# Nanobody substitutions against an AsnC family regulator

The target is an AsnC family transcriptional regulator from Nocardiaceae.

Target sequence: MGLRDSTETTAHDDGKDGPVVQAYVLIQTEVGKAAAIAATLSRITGVDSAEDVVGPYDVIARVGAPAEAALSDVVDDMKKVRGITRILTCQIAAPAAPTEN

Starting nanobody, numbered sequentially along the chain: QVQLVESGGGLVQAGGSLRLSCAASGFTIPPVLMAWFRRAPGKEREFVAAILPSVDRTFYTDSVKGRFTISRDHAKNTVSLQMNSLRPEDTAVYYCAAYVEREGDDSRNTKAYWGQGTRVTVSA

This is the structural model for those sequences.
């Protein structure tokens, strides 16, 4: 006796199934290694992009995963890259929303 | 303490424009990232755009690229979202968020602060 009958087919997903968890990851590196580390990070599964930048951080990455546990795994893989001295995650999707009034 | 206050929402016809503003106050440590999110009726809050406050580096969800522009007014410590070519699907409550670096062992995650939201309605 499923309740799938209340369909939302009119709001059909445009090729994206299930929730996507996303974050911007702010990275500090050893001096002079930002570009090389950005290139290495860009090859990690779940890292959508990584670019070296000017500012208080040296590399900024966009990461995505199908679930929070998978996002955590992506970040753990990023932390294994030699030359990263600090990593900071800003989760931007899914359940990190604030309480509503 | 920390407050984020959104303004600039309203009713607009499709194809029109609105400019949202987010006034930030009470931060003892500058945010490392500021962003706009939106929640459409019956949907979860979704990311719209982000800006790094110390540089002009901006990021957008695909559905708003080319139509929305996030910017920061350094003089007024505000973050704005210029929304052009609005569509009915952009109807939502828009929230400002600020991400602040945590000290010590918790430095791998940020703390997010949120505004109360401003409503945008785009009529067909």
């Amino acid at each position: 006796m499923g309740l799938r009958d209340s369909t939302e087919t009119t709001a059909h997903d445009d090729g994206k199934d299930g929730p996507v968890v996303q974050a911007y990851v702010l990275i500090q590196t050893e001096v002079g290694k930002a570009a090389a580390i950005a290139a290495t990070l860009s090859r990690i599964t779940g890292v959508d992009s990584a670019e070296d930048v000017v500012g208080p951080y040296d590399v900024i990455a966009r990461v995505g995963a199908p679930a929070e546990a998978a996002l955590s795994d992506v970040v753990d893989d990023m932390k294994k890259v030699r030359g990263i001295t600090r990593i900071l995650t800003c989760q931007i999707a899914a359940p990190a929303a604030p309480t509503e009034n | 303490q920390v407050q984020l206050v959104e303004s600039g929402g309203g009713l607009v016809q499709a194809g029109g424009s609105l400019r949202l503003s987010c006034a930030a106050s009470g931060f003892t440590i500058p945010p490392v990232l500021m962003a706009w999110f939106r929640r459409a009726p019956g949907k979860e809050r979704e990311f719209v755009a982000a800006i790094l406050p110390s540089v002009d580096r901006t990021f957008y969800t695909d559905s708003v690229k080319g139509r929305f522009t996030i910017s920061r007014d350094h003089a007024k410590n505000t973050v704005s979202l210029q929304m052009n070519s609005l569509r009915p699907e952009d109807t939502a409550v828009y929230y400002c968020a600020a991400y602040v670096e945590r000290e010590g062992d918790d430095s791998r995650n940020t703390k997010a602060y949120w505004g109360q939201g401003t409503r945008v309605t785009v009529s067909a």

Every structure and outcome here comes from computation, not from measurement.

## CDR1, CDR2 and their pairings with CDR3

In the starting binder, the first reference, Val32 touches target Leu26 and Tyr57, while Ala50 has no steady contact. What does p.Val32Ile/p.Ala50Val do?

The pair is predicted to be deleterious. The variant cannot be placed reliably, so contacts do not explain why.

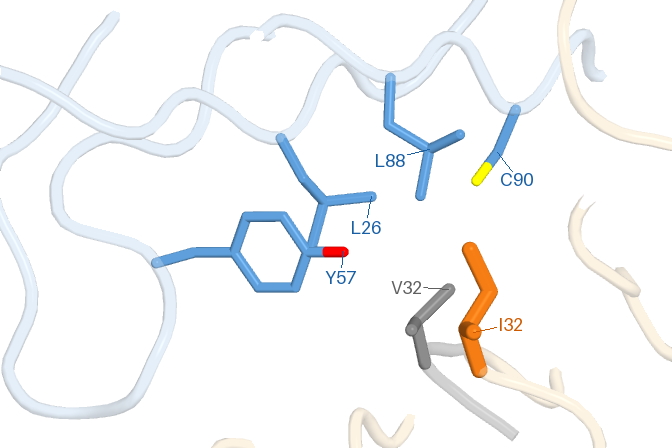
The p.Val32Ile site, with the old side chain gray, the new one orange, and target Leu26, Tyr57, Leu88 and Cys90 blue. These views use one predicted model apiece and draw its polar contacts as dashes; the text follows the consensus of the predictions, so the two can differ.

Neither Ala50 nor Arg102 of the binder touches the target consistently. How does p.Ala50Lys/p.Arg102Glu fare?

The calculation strongly disfavors it and gives no dependable pose. A long, charged lysine may fit poorly in alanine's space, but the charge reversal at 102 could also matter.

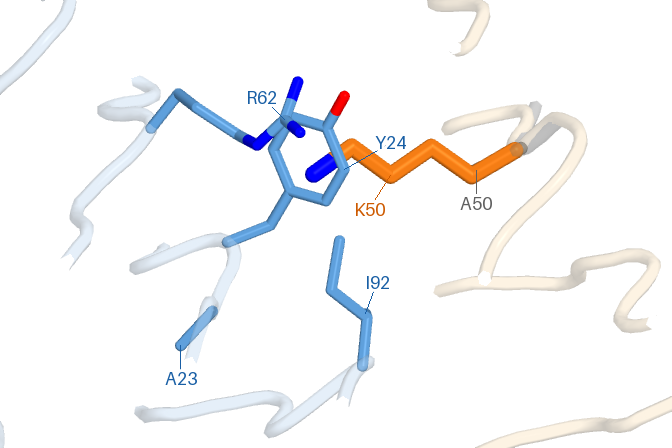
The p.Ala50Lys substitution, overlaid on the reference pose near target Ala23, Tyr24, Arg62 and Ile92.

Binder Arg57 forms a salt bridge with target Glu51. Binder Tyr99 rests on target Cys90 and Gln91 and hydrogen-bonds to the Gln91 backbone. What follows from p.Arg57Tyr/p.Tyr99Gly?

It is expected to reduce affinity. The new geometry is uncertain, but tyrosine lacks the charge for a salt bridge and glycine has no side chain to pack.

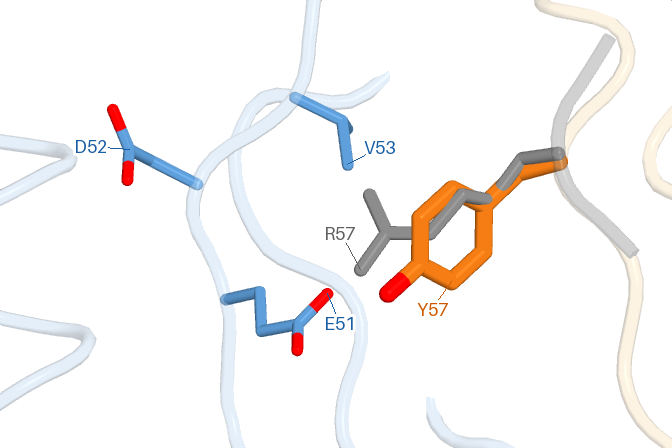
The p.Arg57Tyr substitution, overlaid on the reference pose beside target Glu51, Asp52 and Val53.

Binder Arg108 lies near target Lys79 and pairs its backbone with target Thr89. What happens with p.Tyr99Gly/p.Arg108Asp, which also replaces the ring lying on target Cys90 and Gln91?

This trial is predicted to destabilize the complex, and its contacts remain unresolved. Aspartate should suit a neighboring lysine, so losing the tyrosine may outweigh any gain.

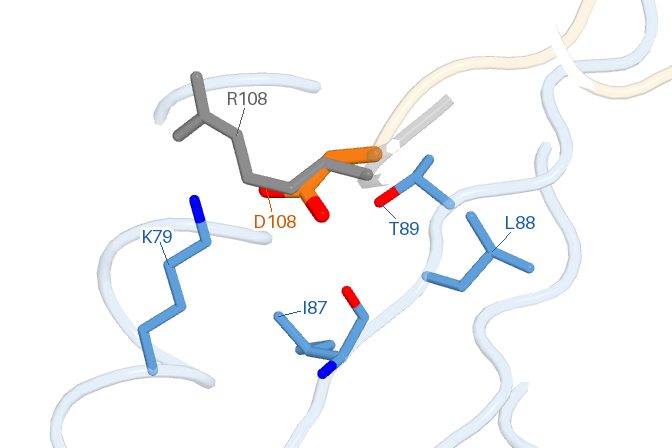
The p.Arg108Asp site with target Lys79, Ile87, Leu88 and Thr89.

Binder Phe59 sits against target Tyr24, whereas binder Arg102 has no regular partner. What is the effect of p.Phe59Trp/p.Arg102Gln?

It is disfavored by the calculation. Tryptophan may be too bulky here, though without a trustworthy model that is conjecture.

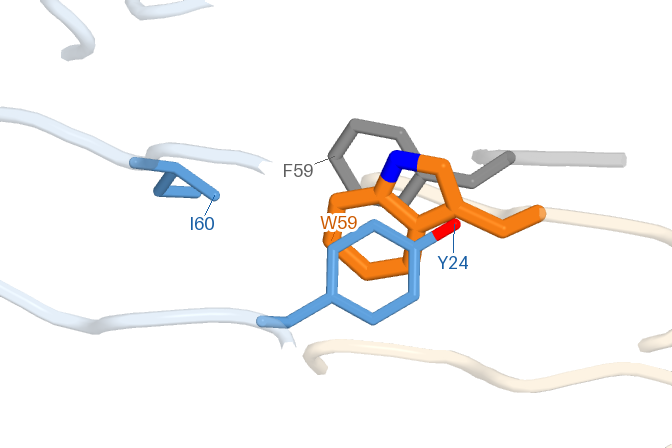
The p.Phe59Trp site beside target Tyr24 and Ile60.

Binder Leu52 contacts target Leu26 and Ile60, and binder Tyr99 covers target Cys90 and Gln91. How does p.Leu52Val/p.Tyr99His compare with the reference?

It is predicted to be strongly deleterious, with no clear binding arrangement. Both side chains shrink, and histidine may fall short of the backbone that tyrosine reaches, but this trial cannot separate their effects.

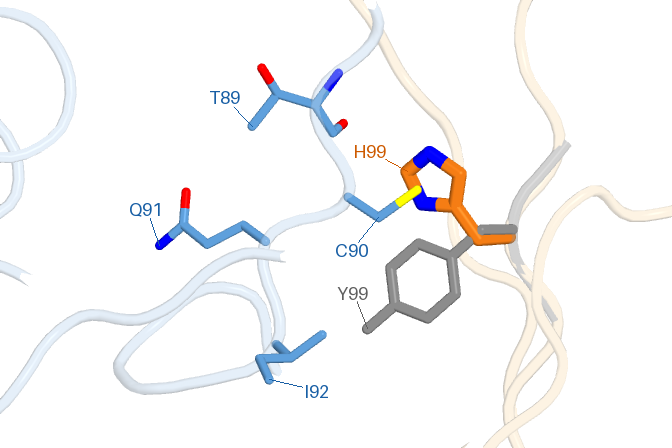
The p.Tyr99His substitution, overlaid on the reference pose along target Thr89 to Ile92.

## The CDR3 strand pairing and the CDR2 patch

Binder Glu101 forms a salt bridge with target Arg86, hydrogen-bonds to target Tyr57 and touches target Leu88. Binder Thr110 hydrogen-bonds to the target's Thr89 backbone and meets its Cys90. What does p.Glu101Ile/p.Thr110Tyr do?

A large reduction in affinity is expected. No reliable structure emerges, but isoleucine cannot replace glutamate's polar bonds, and tyrosine may crowd the paired backbones.

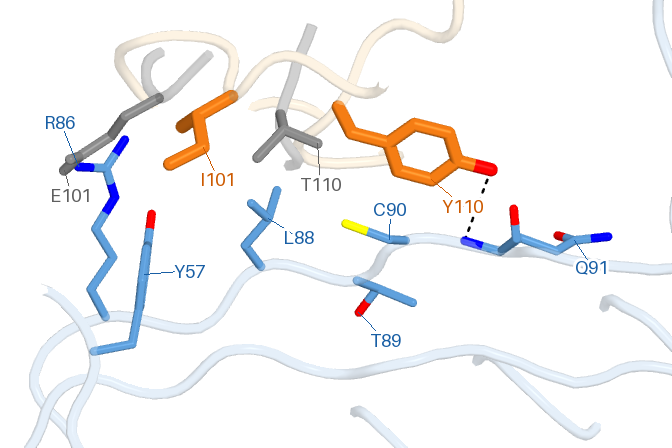
The p.Glu101Ile/p.Thr110Tyr sites with target Tyr57, Arg86, Leu88, Thr89 and Cys90.

Binder Ser107 grazes target Ile87 and Leu88, while binder Arg108 pairs with target Thr89 close to target Lys79. What comes of p.Ser107Glu/p.Arg108Asp?

The pair is predicted to be beneficial, and this variant becomes the reference. Asp108 forms a salt bridge with target Lys79, contacts target Ile87 and keeps the backbone pairing. Glu107 only skims target Arg86 to Leu88, and binder Phe59 gains contact with target Ile60. Turning charge repulsion into attraction is the likely reason, although neither substitution is tested alone.

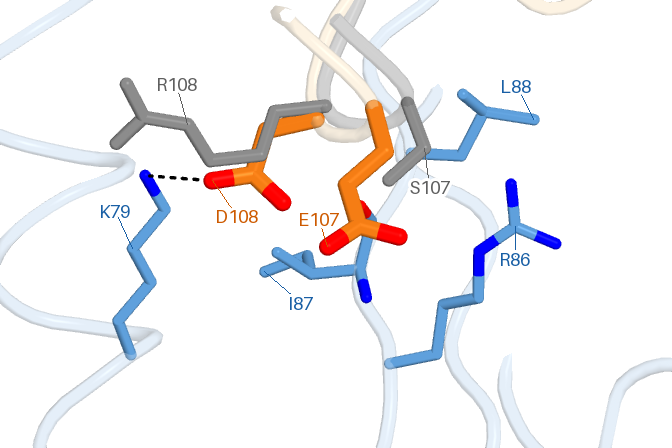
The p.Ser107Glu/p.Arg108Asp sites with target Lys79, Arg86, Ile87 and Leu88.

Binder Leu52 lies against target Leu26 and Ile60, and binder Asn109 brushes target Leu88 and Thr89. How does p.Leu52Val/p.Asn109Glu fare?

The calculation strongly favors it, and both substitutions join the reference. Val52 keeps leucine's partners, and Glu109 stays peripheral. Binder Val55 now reaches target Val53, and binder Arg57 reaches target Ile60. The shorter valine may let CDR2 settle closer, while glutamate may add favorable charge. This also suggests that histidine was the liability in p.Leu52Val/p.Tyr99His.

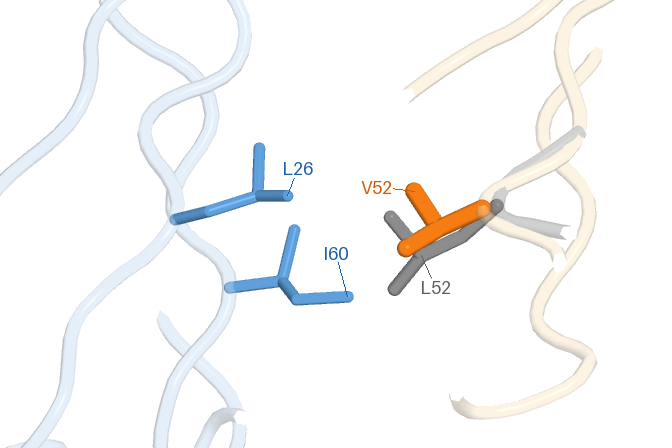
The p.Leu52Val site against target Leu26 and Ile60.

Binder Arg57 bridges to target Glu51 while lying on target Val53 and Ile60. Binder Glu101 bridges to target Arg86 and touches target Leu88. What does p.Arg57Ile/p.Glu101Pro change?

It is predicted to destabilize the complex greatly. The pose shifts, with Ile57 retaining target Val53 and Pro101 retaining target Leu88. The salt bridges are gone, and nonpolar contact apparently cannot compensate.

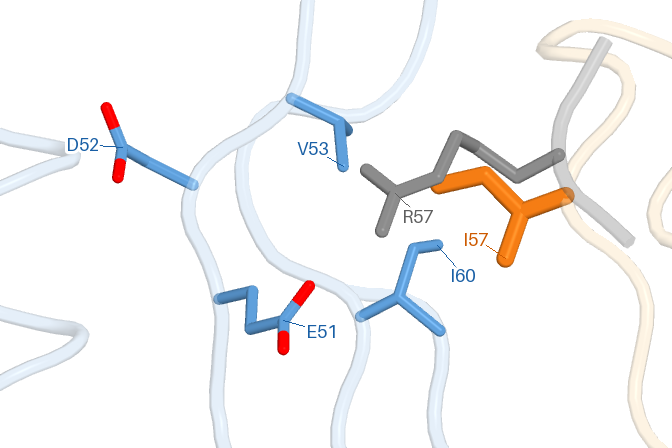
The p.Arg57Ile site with target Glu51, Asp52, Val53 and Ile60.

Binder Glu109 lightly contacts target Leu88 and Thr89. Binder Thr110 rests on target Leu88 and Cys90, bonding to the Thr89 backbone through its own backbone and hydroxyl. What about p.Glu109Asp/p.Thr110Glu?

This trial is predicted to be highly deleterious. Glu110 keeps the packing and backbone pairing but lacks the hydroxyl bond, and Asp109 only grazes Thr89. The binder moves, separating its Val55 from target Gly55 and its Asp108 from target Ile87. Threonine's hydroxyl may help hold the loop in position.

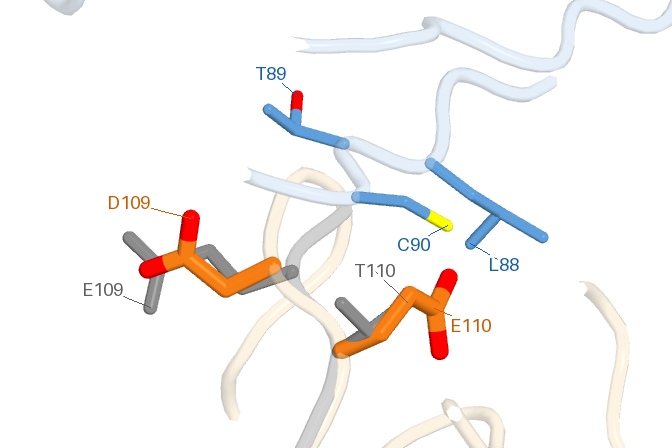
The p.Glu109Asp/p.Thr110Glu sites near target Leu88, Thr89 and Cys90, with the old binder overlaid on the new pose.

## The aromatic contacts

Binder Val32 now touches target Leu26 and Leu88, and binder Phe59 touches target Tyr24 and Ile60. How does p.Val32Met/p.Phe59Glu compare?

It is expected to reduce affinity sharply. Met32 adds target Tyr57 and Cys90, while Glu59 gains a salt bridge with target Arg62 but loses Ile60. Placing a charge on a largely nonpolar surface may cost more than the new contacts return, and methionine could also crowd its site.

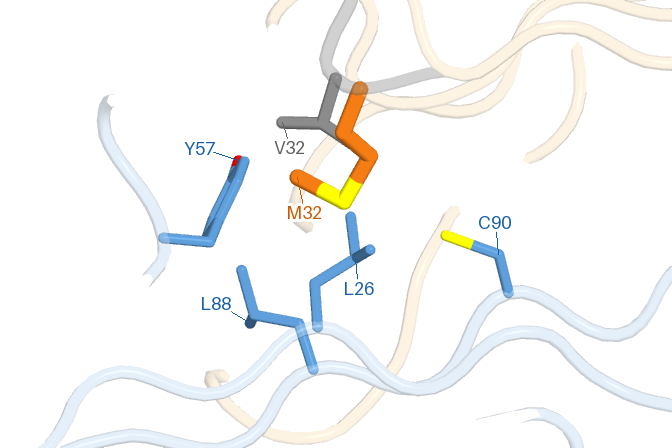
The p.Val32Met site with target Leu26, Tyr57, Leu88 and Cys90.

With binder Phe59 on target Tyr24 and Ile60, and binder Glu109 at the edge of target Leu88 and Thr89, what does p.Phe59Leu/p.Glu109Val do?

It is strongly disfavored by the calculation. In a shifted pose, Leu59 keeps Tyr24 but loses Ile60, Val109 scarcely reaches Thr89, and binder Phe47 leaves Tyr24. Leucine may be too small to replace the ring, though the lost charge at 109 may contribute.

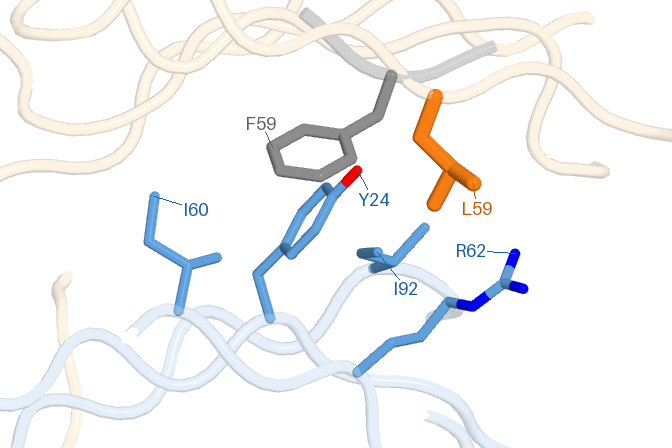
The p.Phe59Leu site with target Tyr24, Ile60, Arg62 and Ile92.

Binder Tyr99 engages target Cys90 and Gln91, and in this reference the backbone of binder Glu107 hydrogen-bonds to target Arg86. What results from p.Tyr99Leu/p.Glu107Ser?

Marked destabilization is predicted. Leu99 holds only Cys90, and Ser107 merely brushes target Arg86 and Leu88. The pose changes, drawing binder Val52 and Arg57 off target Ile60. Losing hydrogen bonds in CDR3 plausibly disturbs CDR2 as well.

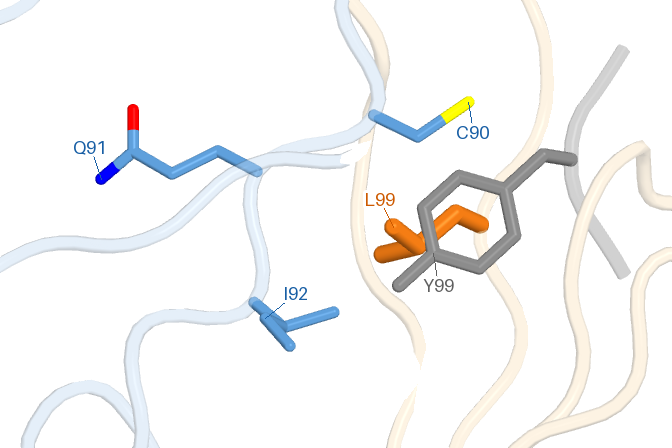
The p.Tyr99Leu site beside target Cys90, Gln91 and Ile92.

Binder Asp108 bridges to target Lys79 and contacts target Ile87 and Thr89, while binder Tyr99 lies on target Cys90 and Gln91. How does p.Tyr99Met/p.Asp108Val fare?

It is predicted to be severely deleterious. The variant's placement is uncertain, but methionine lacks tyrosine's hydroxyl and valine cannot form a salt bridge, so either could be responsible.

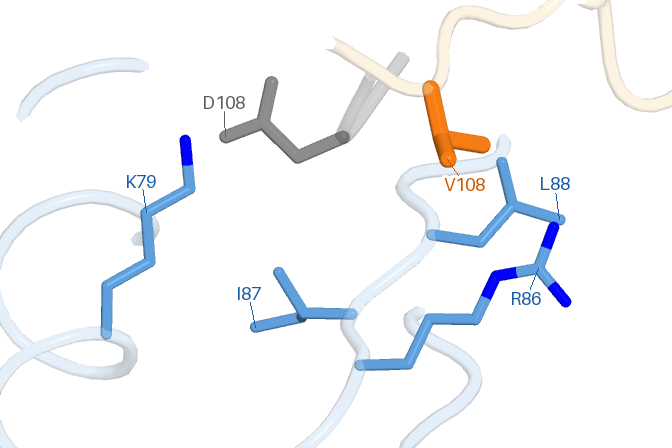
The p.Asp108Val site with target Lys79, Arg86, Ile87 and Leu88.

## The CDR2 tip

Binder Val55 nestles against the target loop at Val53, Val54 and Gly55, whereas binder Ala112 makes no lasting contact. What does p.Val55Gly/p.Ala112Ser do?

The calculation disfavors it. Neither new residue touches the target steadily, so the loss of valine's packing is the simplest explanation.

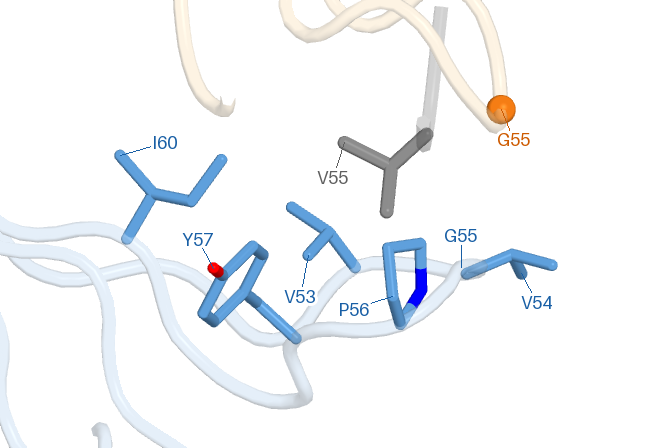
The binder's p.Val55Gly site with target Val53 to Tyr57 and Ile60.

Binder Val52 meets target Leu26 and Ile60, and binder Val55 lies on that same target loop. What follows from p.Val52Tyr/p.Val55Thr?

Affinity is expected to fall substantially. Tyr52 keeps valine's partners, contacts target Tyr57 and hydrogen-bonds to its backbone, and binder Glu101 also bonds to that tyrosine. However, Thr55 retains only target Val54, binder Arg57 loses target Ile60, and binder Thr110 loses target Cys90. The large ring may displace its neighbors, and polar threonine may suit the loop less well.

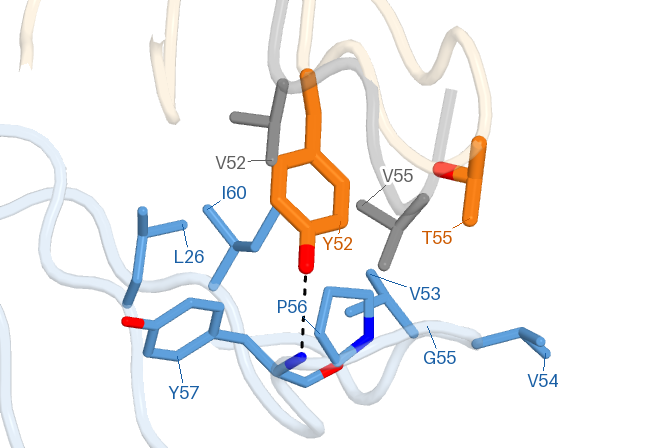
The p.Val52Tyr/p.Val55Thr sites with target Leu26, Val53 to Tyr57, and Ile60.

Binder Ser54 touches target Pro56, and binder Tyr99 contacts target Cys90 and Gln91. What is the effect of p.Ser54Thr/p.Tyr99Leu?

The pair is predicted to destabilize the complex strongly, and no credible pose results. Every trial replacing Tyr99 is disfavored, which points to the tyrosine, although it is never changed alone.

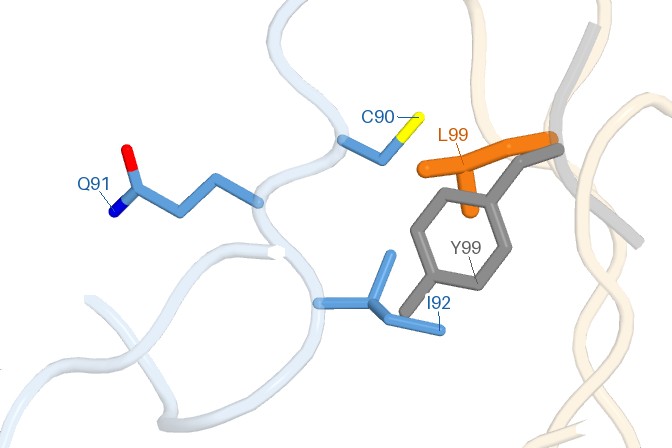
The p.Tyr99Leu site with target Cys90, Gln91 and Ile92.

## The whole interface

The best design carries p.Leu52Val/p.Ser107Glu/p.Arg108Asp/p.Asn109Glu, and the calculation strongly favors it over the start, with a confidently modelled interface.

Final sequence: QVQLVESGGGLVQAGGSLRLSCAASGFTIPPVLMAWFRRAPGKEREFVAAIVPSVDRTFYTDSVKGRFTISRDHAKNTVSLQMNSLRPEDTAVYYCAAYVEREGDDEDETKAYWGQGTRVTVSA

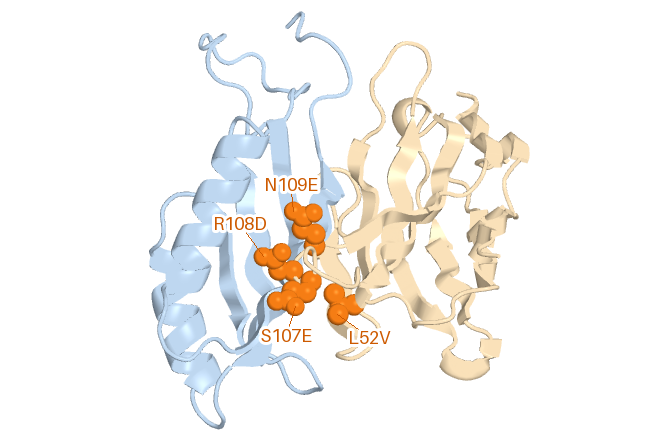
The final complex, with the target pale blue, the binder pale orange and side chains that differ from the start as orange spheres.

The predictions favor a CDR3 that runs along the target strand from Arg86 to Gln91, with the backbones of binder positions 108 and 110 paired to target Thr89. They favor acidic side chains at binder 101 and 108, facing target Arg86 and Lys79 respectively, and tyrosine at 99 and threonine at 110, which combine packing with hydrogen bonds to the target backbone. Glutamates at binder 107 and 109 accompany the gains, though their own roles are unclear.

Across the target's Tyr24, Leu26, Ile60 and the Val53 loop, the preferred binder has compact valines at 32, 52 and 55, phenylalanine at 59, and arginine at 57 to meet target Glu51. Framework Phe37 and Phe47 cover target Ile92.

Because substitutions come in pairs, these preferences are inferences. The predictions argue against a positive charge beside target Lys79, extra bulk at binder 32, 50, 52 or 110, replacing the rings at binder 59 and 99, and trading salt bridges for nonpolar contact.